# An antibody Fv against an Lrp/AsnC ligand-binding domain

The binder covers a largely hydrophobic face of β-strands, bordered by helices and loops bearing charged and aromatic side chains. This surface belongs to the Lrp/AsnC ligand binding domain-containing protein of Candidatus Nitrosotenuis chungbukensis.

Target: MSESGPTMFVLISCTDGETGKTIEHLQKISSVKEIRSTDGLYDIIIKVESKTDEEFKHMFNHKIRSLDSIKYTMTLEAIDSTTY

Starting Fv: VH: QVQLVQSGAEVKKPGASVKVSCKASGYTSRNYAISWVRQAPGQGIEWMGWIYRKWEDANYAQKVQGRVTMTTDRSTSTAYMDLRSLRSDDTAVYYCARNRFKLIGFIADSSAMDVWGQGTTVTVSS VL: DVVMTQSPLSLPVTLGQPASISCRSSQSLVNSKGDTNLNWFQQRPGQSPRRLIYKASNRSSGVPDRFSGSGSGTDFTLKISRVEAEDVGFYYCMQDRVMPLTFGGGTKVEIK

Modelled complex:
Amino acid sequence: MSESGPTMFVLISCTDGETGKTIEHLQKISSVKEIRSTDGLYDIIIKVESKTDEEFKHMFNHKIRSLDSIKYTMTLEAIDSTTY
Amino acid sequence: QVQLVQSGAEVKKPGASVKVSCKASGYTSRNYAISWVRQAPGQGIEWMGWIYRKWEDANYAQKVQGRVTMTTDRSTSTAYMDLRSLRSDDTAVYYCARNRFKLIGFIADSSAMDVWGQGTTVTVSS
Amino acid sequence: DVVMTQSPLSLPVTLGQPASISCRSSQSLVNSKGDTNLNWFQQRPGQSPRRLIYKASNRSSGVPDRFSGSGSGTDFTLKISRVEAEDVGFYYCMQDRVMPLTFGGGTKVEIK
């Protein structure tokens, strides 16, 4: 069992012109600990800390994937020795 | 070392559905997606979308949105692509391929389609 | 969507001679870190594609050094310094700068 709960990085691609509004929404989510603009396949990367996988899944589905401004996502798990 | 093995050829009638499987074997990193692409006879390659295996976080190309569902089964390390309401222009070889991601802090580096399945021929004819 | 245009469509080649394939994108594939998100794939007859080149110029593991990629921005080239019989097949460029991922139309390489 994880003692500290999962840390996830979510990459987010937004519909054109919606990146700023999406960031404003993400800032209101307590489990979202850091938000950065990025370049490439995605527009935003967020760091999410949750107590359990189930808590993460609930937040992700109800507060992130539910937004019309979000086109694509990719959830990456933080890993210690193999993150490179 | 990583291999992707796909299910066998399918022949379907218009209006039916097809579900193609893609089983991974060997060591796999935690941070990858399975892409699905298709190649119609004598045509180029079209990306259909991808799915992150652990969370079933799927992203679909707009051309197939509404007709495709991508899923995973973690217990068998298998990804699935289900295409519904088949038409004759869905006749193609369907491939799965691995998109790998490395994450160092907030820097994501990607390795697109570095491993491919052998392909699954789907023929749609009346 | 980013349009990827390859030329030529068909490239007859002589064994042992160089060959060159062009790919053009409808927008720049360079990201803010200077990486160019352009890939090349080889599809031999009856086989699935395999990746030859990533980030415009990096050879994938196991790819012979006779294959090289170059270019930045919107214009890219795959070169084969000395064509071998096993190089027959189709070659595709693909961009992974933005979604959806898009491929060029392909170039058929055949021995004349």

All structures here are model-generated, and every binding effect is predicted from them, not measured. Numbering is sequential along each chain, and each step is made on, and compared with, the best design so far.

## The heavy-chain loops over the strands

Is heavy-chain Y32->V/G105->D favourable for binding?

Yes, it is predicted to be favourable, and both changes carry forward. Neither position, in CDR-H1 and CDR-H3 respectively, holds a steady contact before or after, although the glycine grazed target F9. Elsewhere, heavy-chain W50 gains contact with target L41, and heavy-chain R100 and K102 with target Y84. The benefit may be indirect, and neither change can be credited alone.

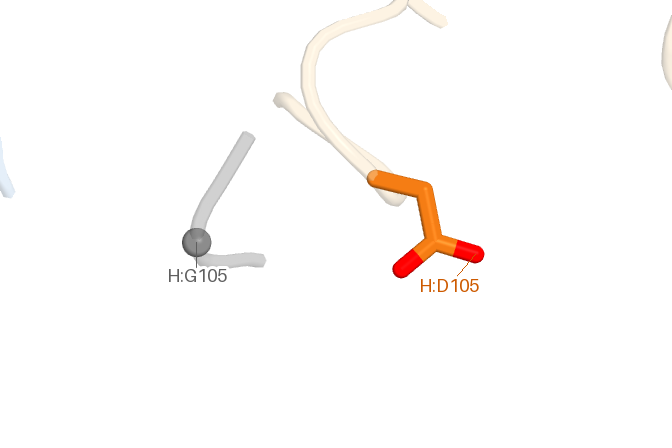
Heavy-chain G105->D, old side chain gray and new orange, with no target residue (blue in other close-ups) near enough to draw. The close-ups each come from a single predicted structure, whose polar contacts are dashed; some don't hold up in repeat predictions, and the text doesn't count them.

True or false: heavy-chain N59->R/F106->E would cost some binding.

False; predicted binding is retained, but without a gain the pair is dropped. In CDR-H3, glutamate trades the ring's packing against target F9 and I45 for a salt bridge to target R36. In CDR-H2, arginine hydrogen-bonds to the target backbone at L41 instead of T73. Gains and losses may cancel.

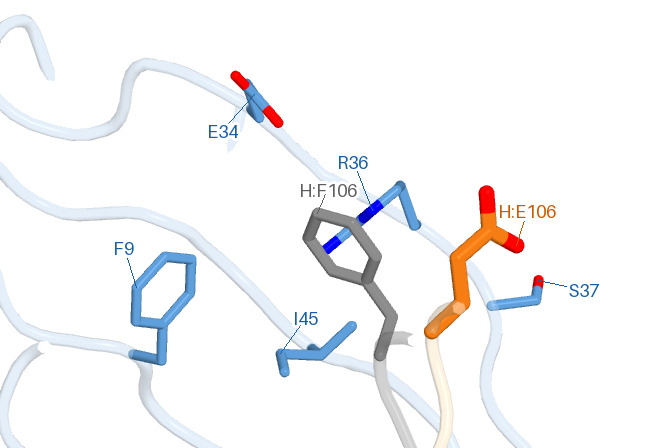
Heavy-chain F106->E beside target F9, E34, R36 and I45.

Might heavy-chain Y52->W bind more poorly?

No; binding should be similar in the model, and tyrosine stays. This CDR-H2 residue gives up contact with target T75, including a backbone hydrogen bond, and rests on target M74 and L76, apparently an even exchange.

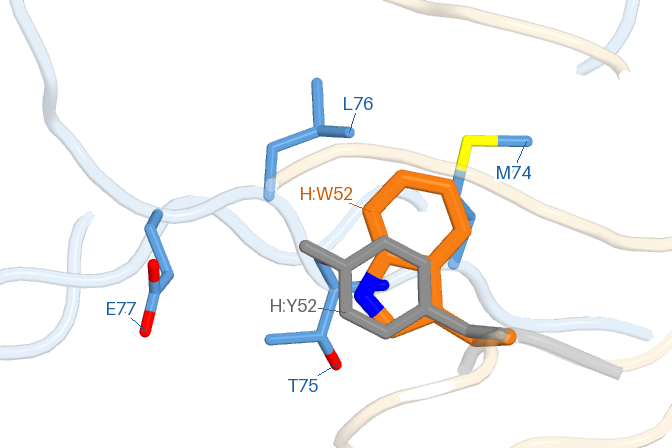
Heavy-chain Y52->W beside target M74, T75 and L76.

Would heavy-chain R100->M help binding?

No, the prediction is unfavourable. Either side chain at this CDR-H3 position lies against target Y84, but with methionine, heavy-chain K102 and D109 lose their contacts with that tyrosine. Arginine may help organise the loop around it.

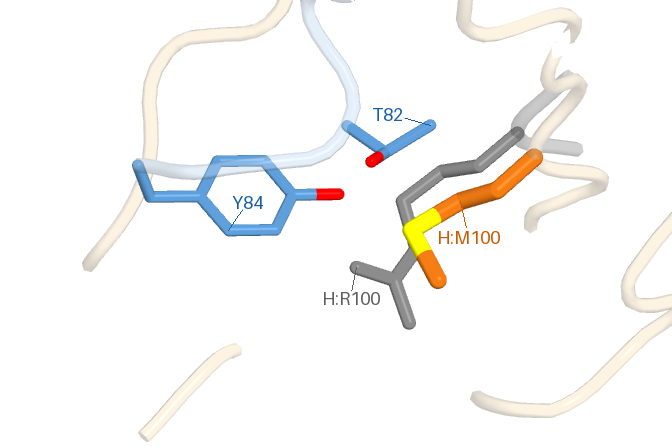
Heavy-chain R100->M beside target T82 and Y84.

## CDR-H2 along the target strand

True or false: heavy-chain D57->I would weaken binding.

True, a loss is predicted. Aspartate forms a salt bridge with target R65 and hydrogen bonds with target T73 and the M74 backbone. An isoleucine side chain can make none of these, a plausible cause, but the variant cannot be placed reliably, so its contacts are unknown.

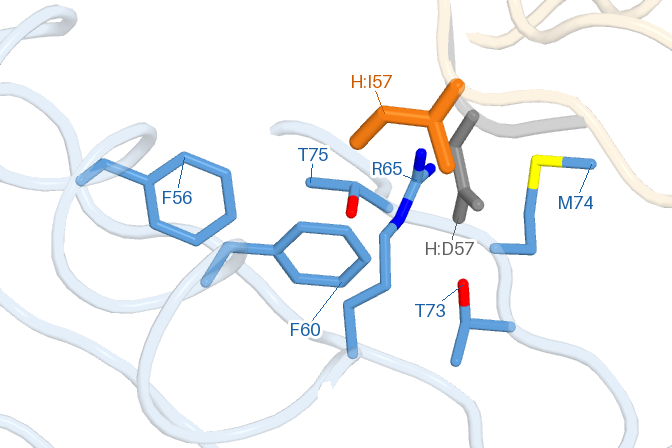
Heavy-chain D57->I beside target F60, R65, T73 and M74.

Should poorer binding be expected from heavy-chain Y52->Q?

No; it is predicted to bind better, and the change is kept. Glutamine preserves the hydrogen bond to the target T75 backbone without the ring's packing, while heavy-chain S110 gains a backbone hydrogen bond to target Y84. A slimmer polar group may suit this exposed backbone better than tyrosine or tryptophan.

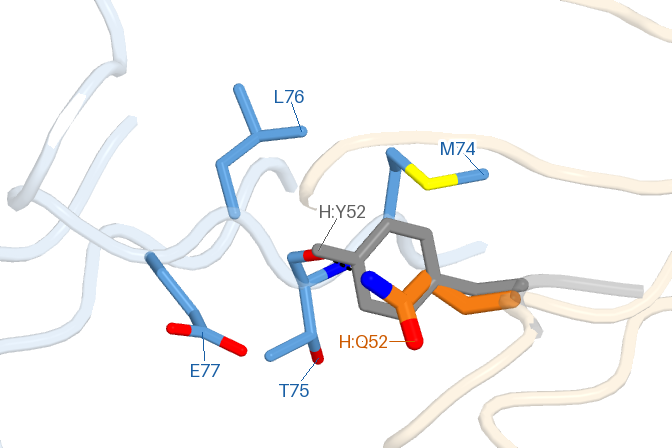
Heavy-chain Y52->Q beside target M74, T75 and L76.

## CDR-H3 between the strands and the target's tail

Is heavy-chain I104->Y a favourable change?

It is predicted to be neutral and is set aside. Neither residue touches the target steadily, so the ring apparently adds nothing. A few contacts elsewhere lapse without evident cost.

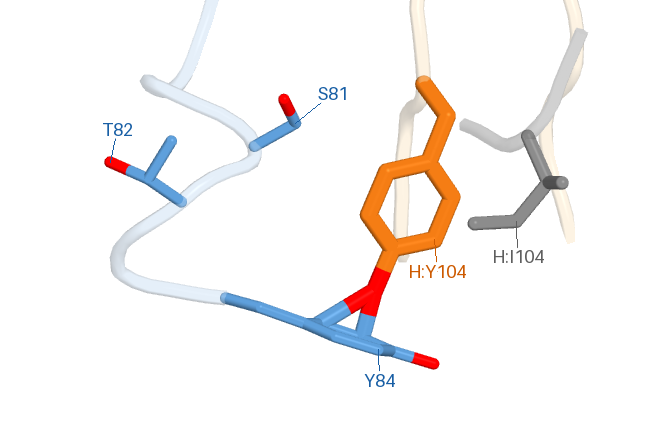
Heavy-chain I104->Y with target S81, T82 and Y84.

True or false: heavy-chain A108->L would sacrifice some binding.

False; predicted binding improves, and leucine carries forward. Alanine only brushes target L11, whereas leucine settles against target L11, L41 and Y42. The larger side chain probably fills hydrophobic space between strand and loop.

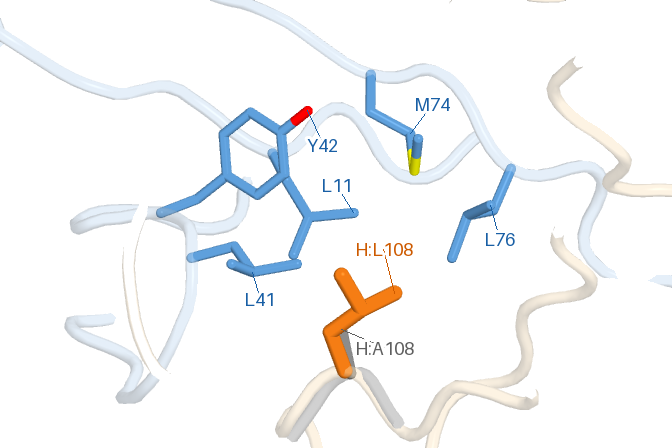
Heavy-chain A108->L beside target L11, L41 and Y42.

Might heavy-chain K102->S make a weaker binder?

Yes, poorer binding is expected. Lysine lies against target Y84, while the short serine finds no lasting partner. Heavy-chain D109 also loses its hydrogen bond to that tyrosine, again suggesting that this cluster matters.

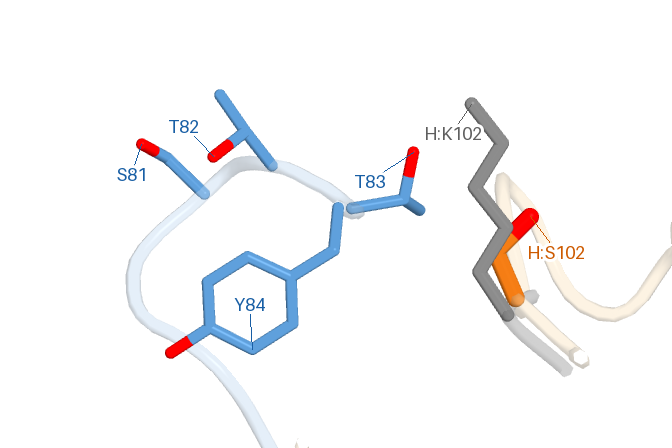
Heavy-chain K102->S with target T82, T83 and Y84.

## CDR-H2 and CDR-L3 at the target's central loop

Does heavy-chain N59->S favour binding?

In the model it neither helps nor harms, so asparagine stays. Serine maintains the packing against target Y72 and the hydrogen bond to the target T73 backbone. It loses a hydrogen bond to target Y42, which seems dispensable here.

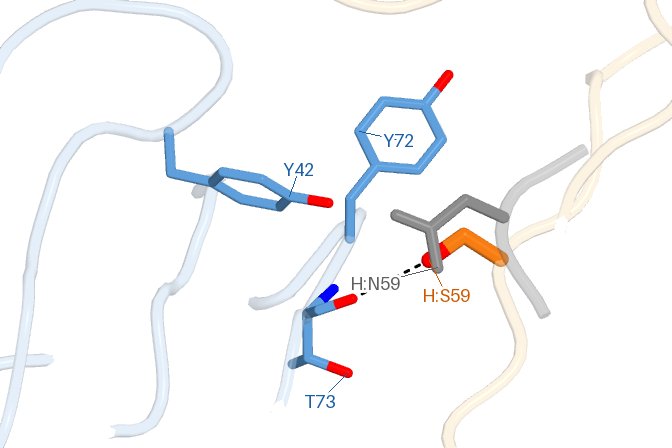
Heavy-chain N59->S beside target Y42, Y72 and T73.

True or false: heavy-chain Q52->R/light-chain R97->T would cost binding.

True, and the predicted loss is large. The new heavy-chain arginine keeps glutamine's contacts with target M74 and T75. The light-chain threonine loses the salt bridge to target D39, making only a backbone hydrogen bond with target L41. The missing charge pair is a plausible cause, but other contacts also lapse and neither change is tested alone.

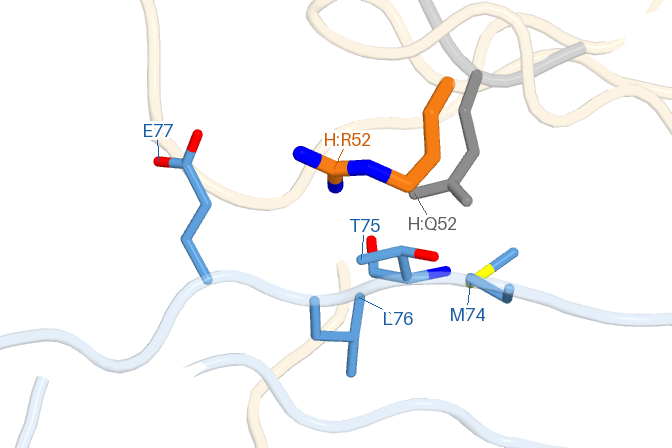
Heavy-chain Q52->R beside target M74, T75 and E77.

## The hydrophobic face and its rim

Could heavy-chain D57->V/R100->L bind less well?

Yes, weaker binding is expected. Valine still touches target F60 but forfeits the salt bridge to target R65 and the hydrogen bond to target T73. Leucine, like arginine, meets target Y84. Nonpolar replacements were already disfavoured at each position, so either could contribute.

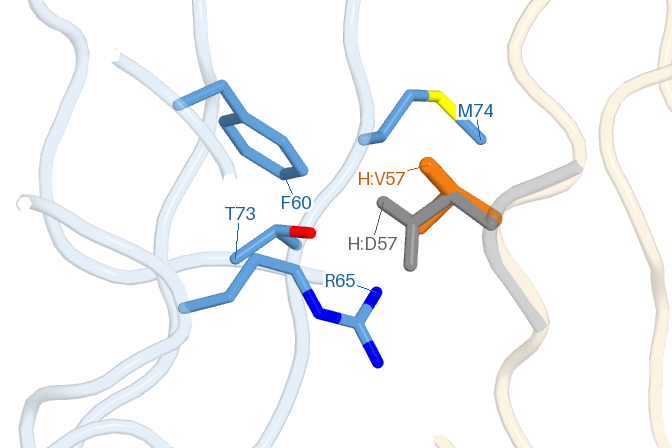
Heavy-chain D57->V beside target F60, R65 and T73.

Would heavy-chain L103->Y be favourable?

No, it is predicted to be strongly unfavourable. Both side chains at this CDR-H3 position touch target F9, I45 and L76, so those contacts do not explain the drop. A bulkier ring with a hydroxyl may fit this greasy patch poorly. Elsewhere, heavy-chain W50 loses target L41, and heavy-chain N59 its bond to target Y42.

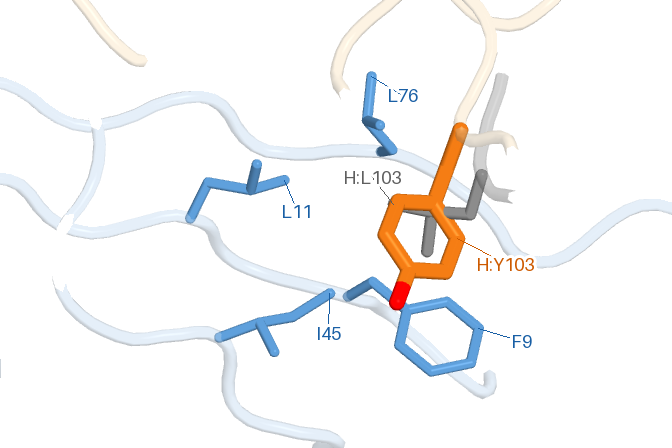
Heavy-chain L103->Y beside target F9, I45 and L76.

True or false: light-chain M99->I would give up some binding.

False; it gains binding in the model and is kept. This CDR-L3 residue touches target L41, Y42 and Y72 before and after, though the stiffer, branched isoleucine may fit them more snugly. Heavy-chain W55 and F106 also gain contacts with target E77 and E34, respectively.

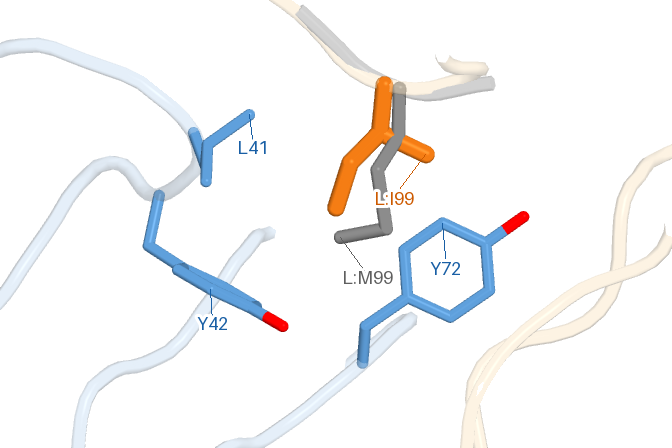
Light-chain M99->I beside target L41, Y42 and Y72.

Might heavy-chain N59->V/R100->V bind more poorly?

Yes, poorer binding is predicted. Heavy-chain V59 still meets target Y72 but loses the hydrogen bonds to target Y42 and the T73 backbone, the latter of which serine preserved. Heavy-chain V100 no longer holds target Y84. Either change could be responsible.

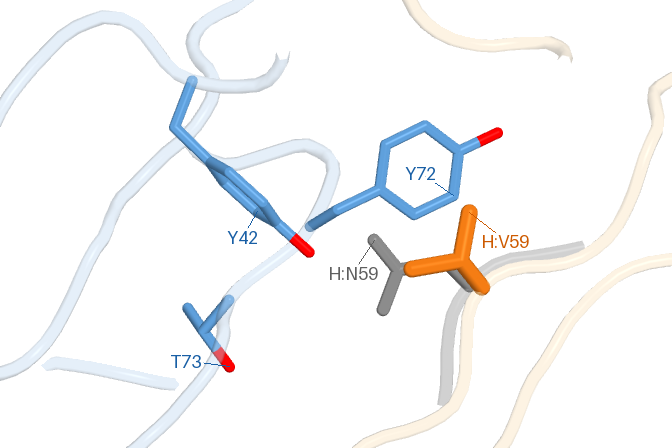
Heavy-chain N59->V beside target Y42, Y72 and T73.

## The whole interface

The best design overall combines heavy-chain Y32->V/Y52->Q/G105->D/A108->L with light-chain M99->I, and is predicted to bind far better than the start, with a confidently modelled interface.

Final Fv: VH: QVQLVQSGAEVKKPGASVKVSCKASGYTSRNVAISWVRQAPGQGIEWMGWIQRKWEDANYAQKVQGRVTMTTDRSTSTAYMDLRSLRSDDTAVYYCARNRFKLIDFILDSSAMDVWGQGTTVTVSS VL: DVVMTQSPLSLPVTLGQPASISCRSSQSLVNSKGDTNLNWFQQRPGQSPRRLIYKASNRSSGVPDRFSGSGSGTDFTLKISRVEAEDVGFYYCMQDRVIPLTFGGGTKVEIK

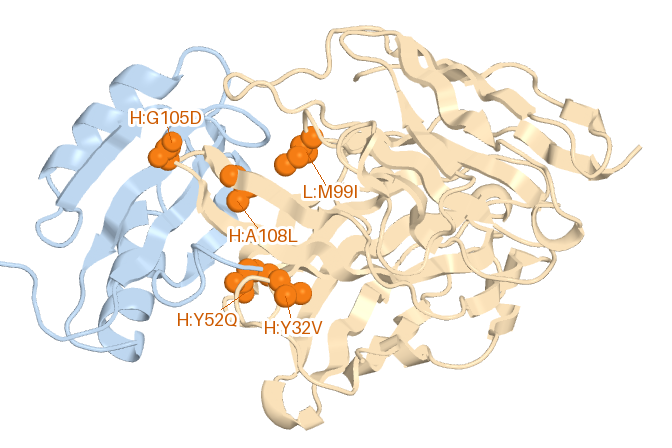
The final complex, target pale blue and binder pale orange, with side chains that differ from the start as orange spheres.

The predictions favour branched hydrophobic side chains at the centre: heavy-chain L103 on target F9, I45 and L76, heavy-chain L108 on target L11, L41 and Y42, and light-chain I99 on target L41, Y42 and Y72. Heavy-chain W50, W55, F101 and F106 supply aromatic packing around them.

Along the target backbone from T73 to T75, they favour modestly sized hydrogen-bonding groups: heavy-chain Q52, D57, and asparagine or serine at 59. At the rim, they favour keeping the long, basic heavy-chain R100 and K102 against target Y84 and, less certainly, light-chain R97 paired with target D39.

They disfavour tyrosine at heavy-chain 103, nonpolar replacements at heavy-chain 57 or 100, and shortening heavy-chain 102 to serine.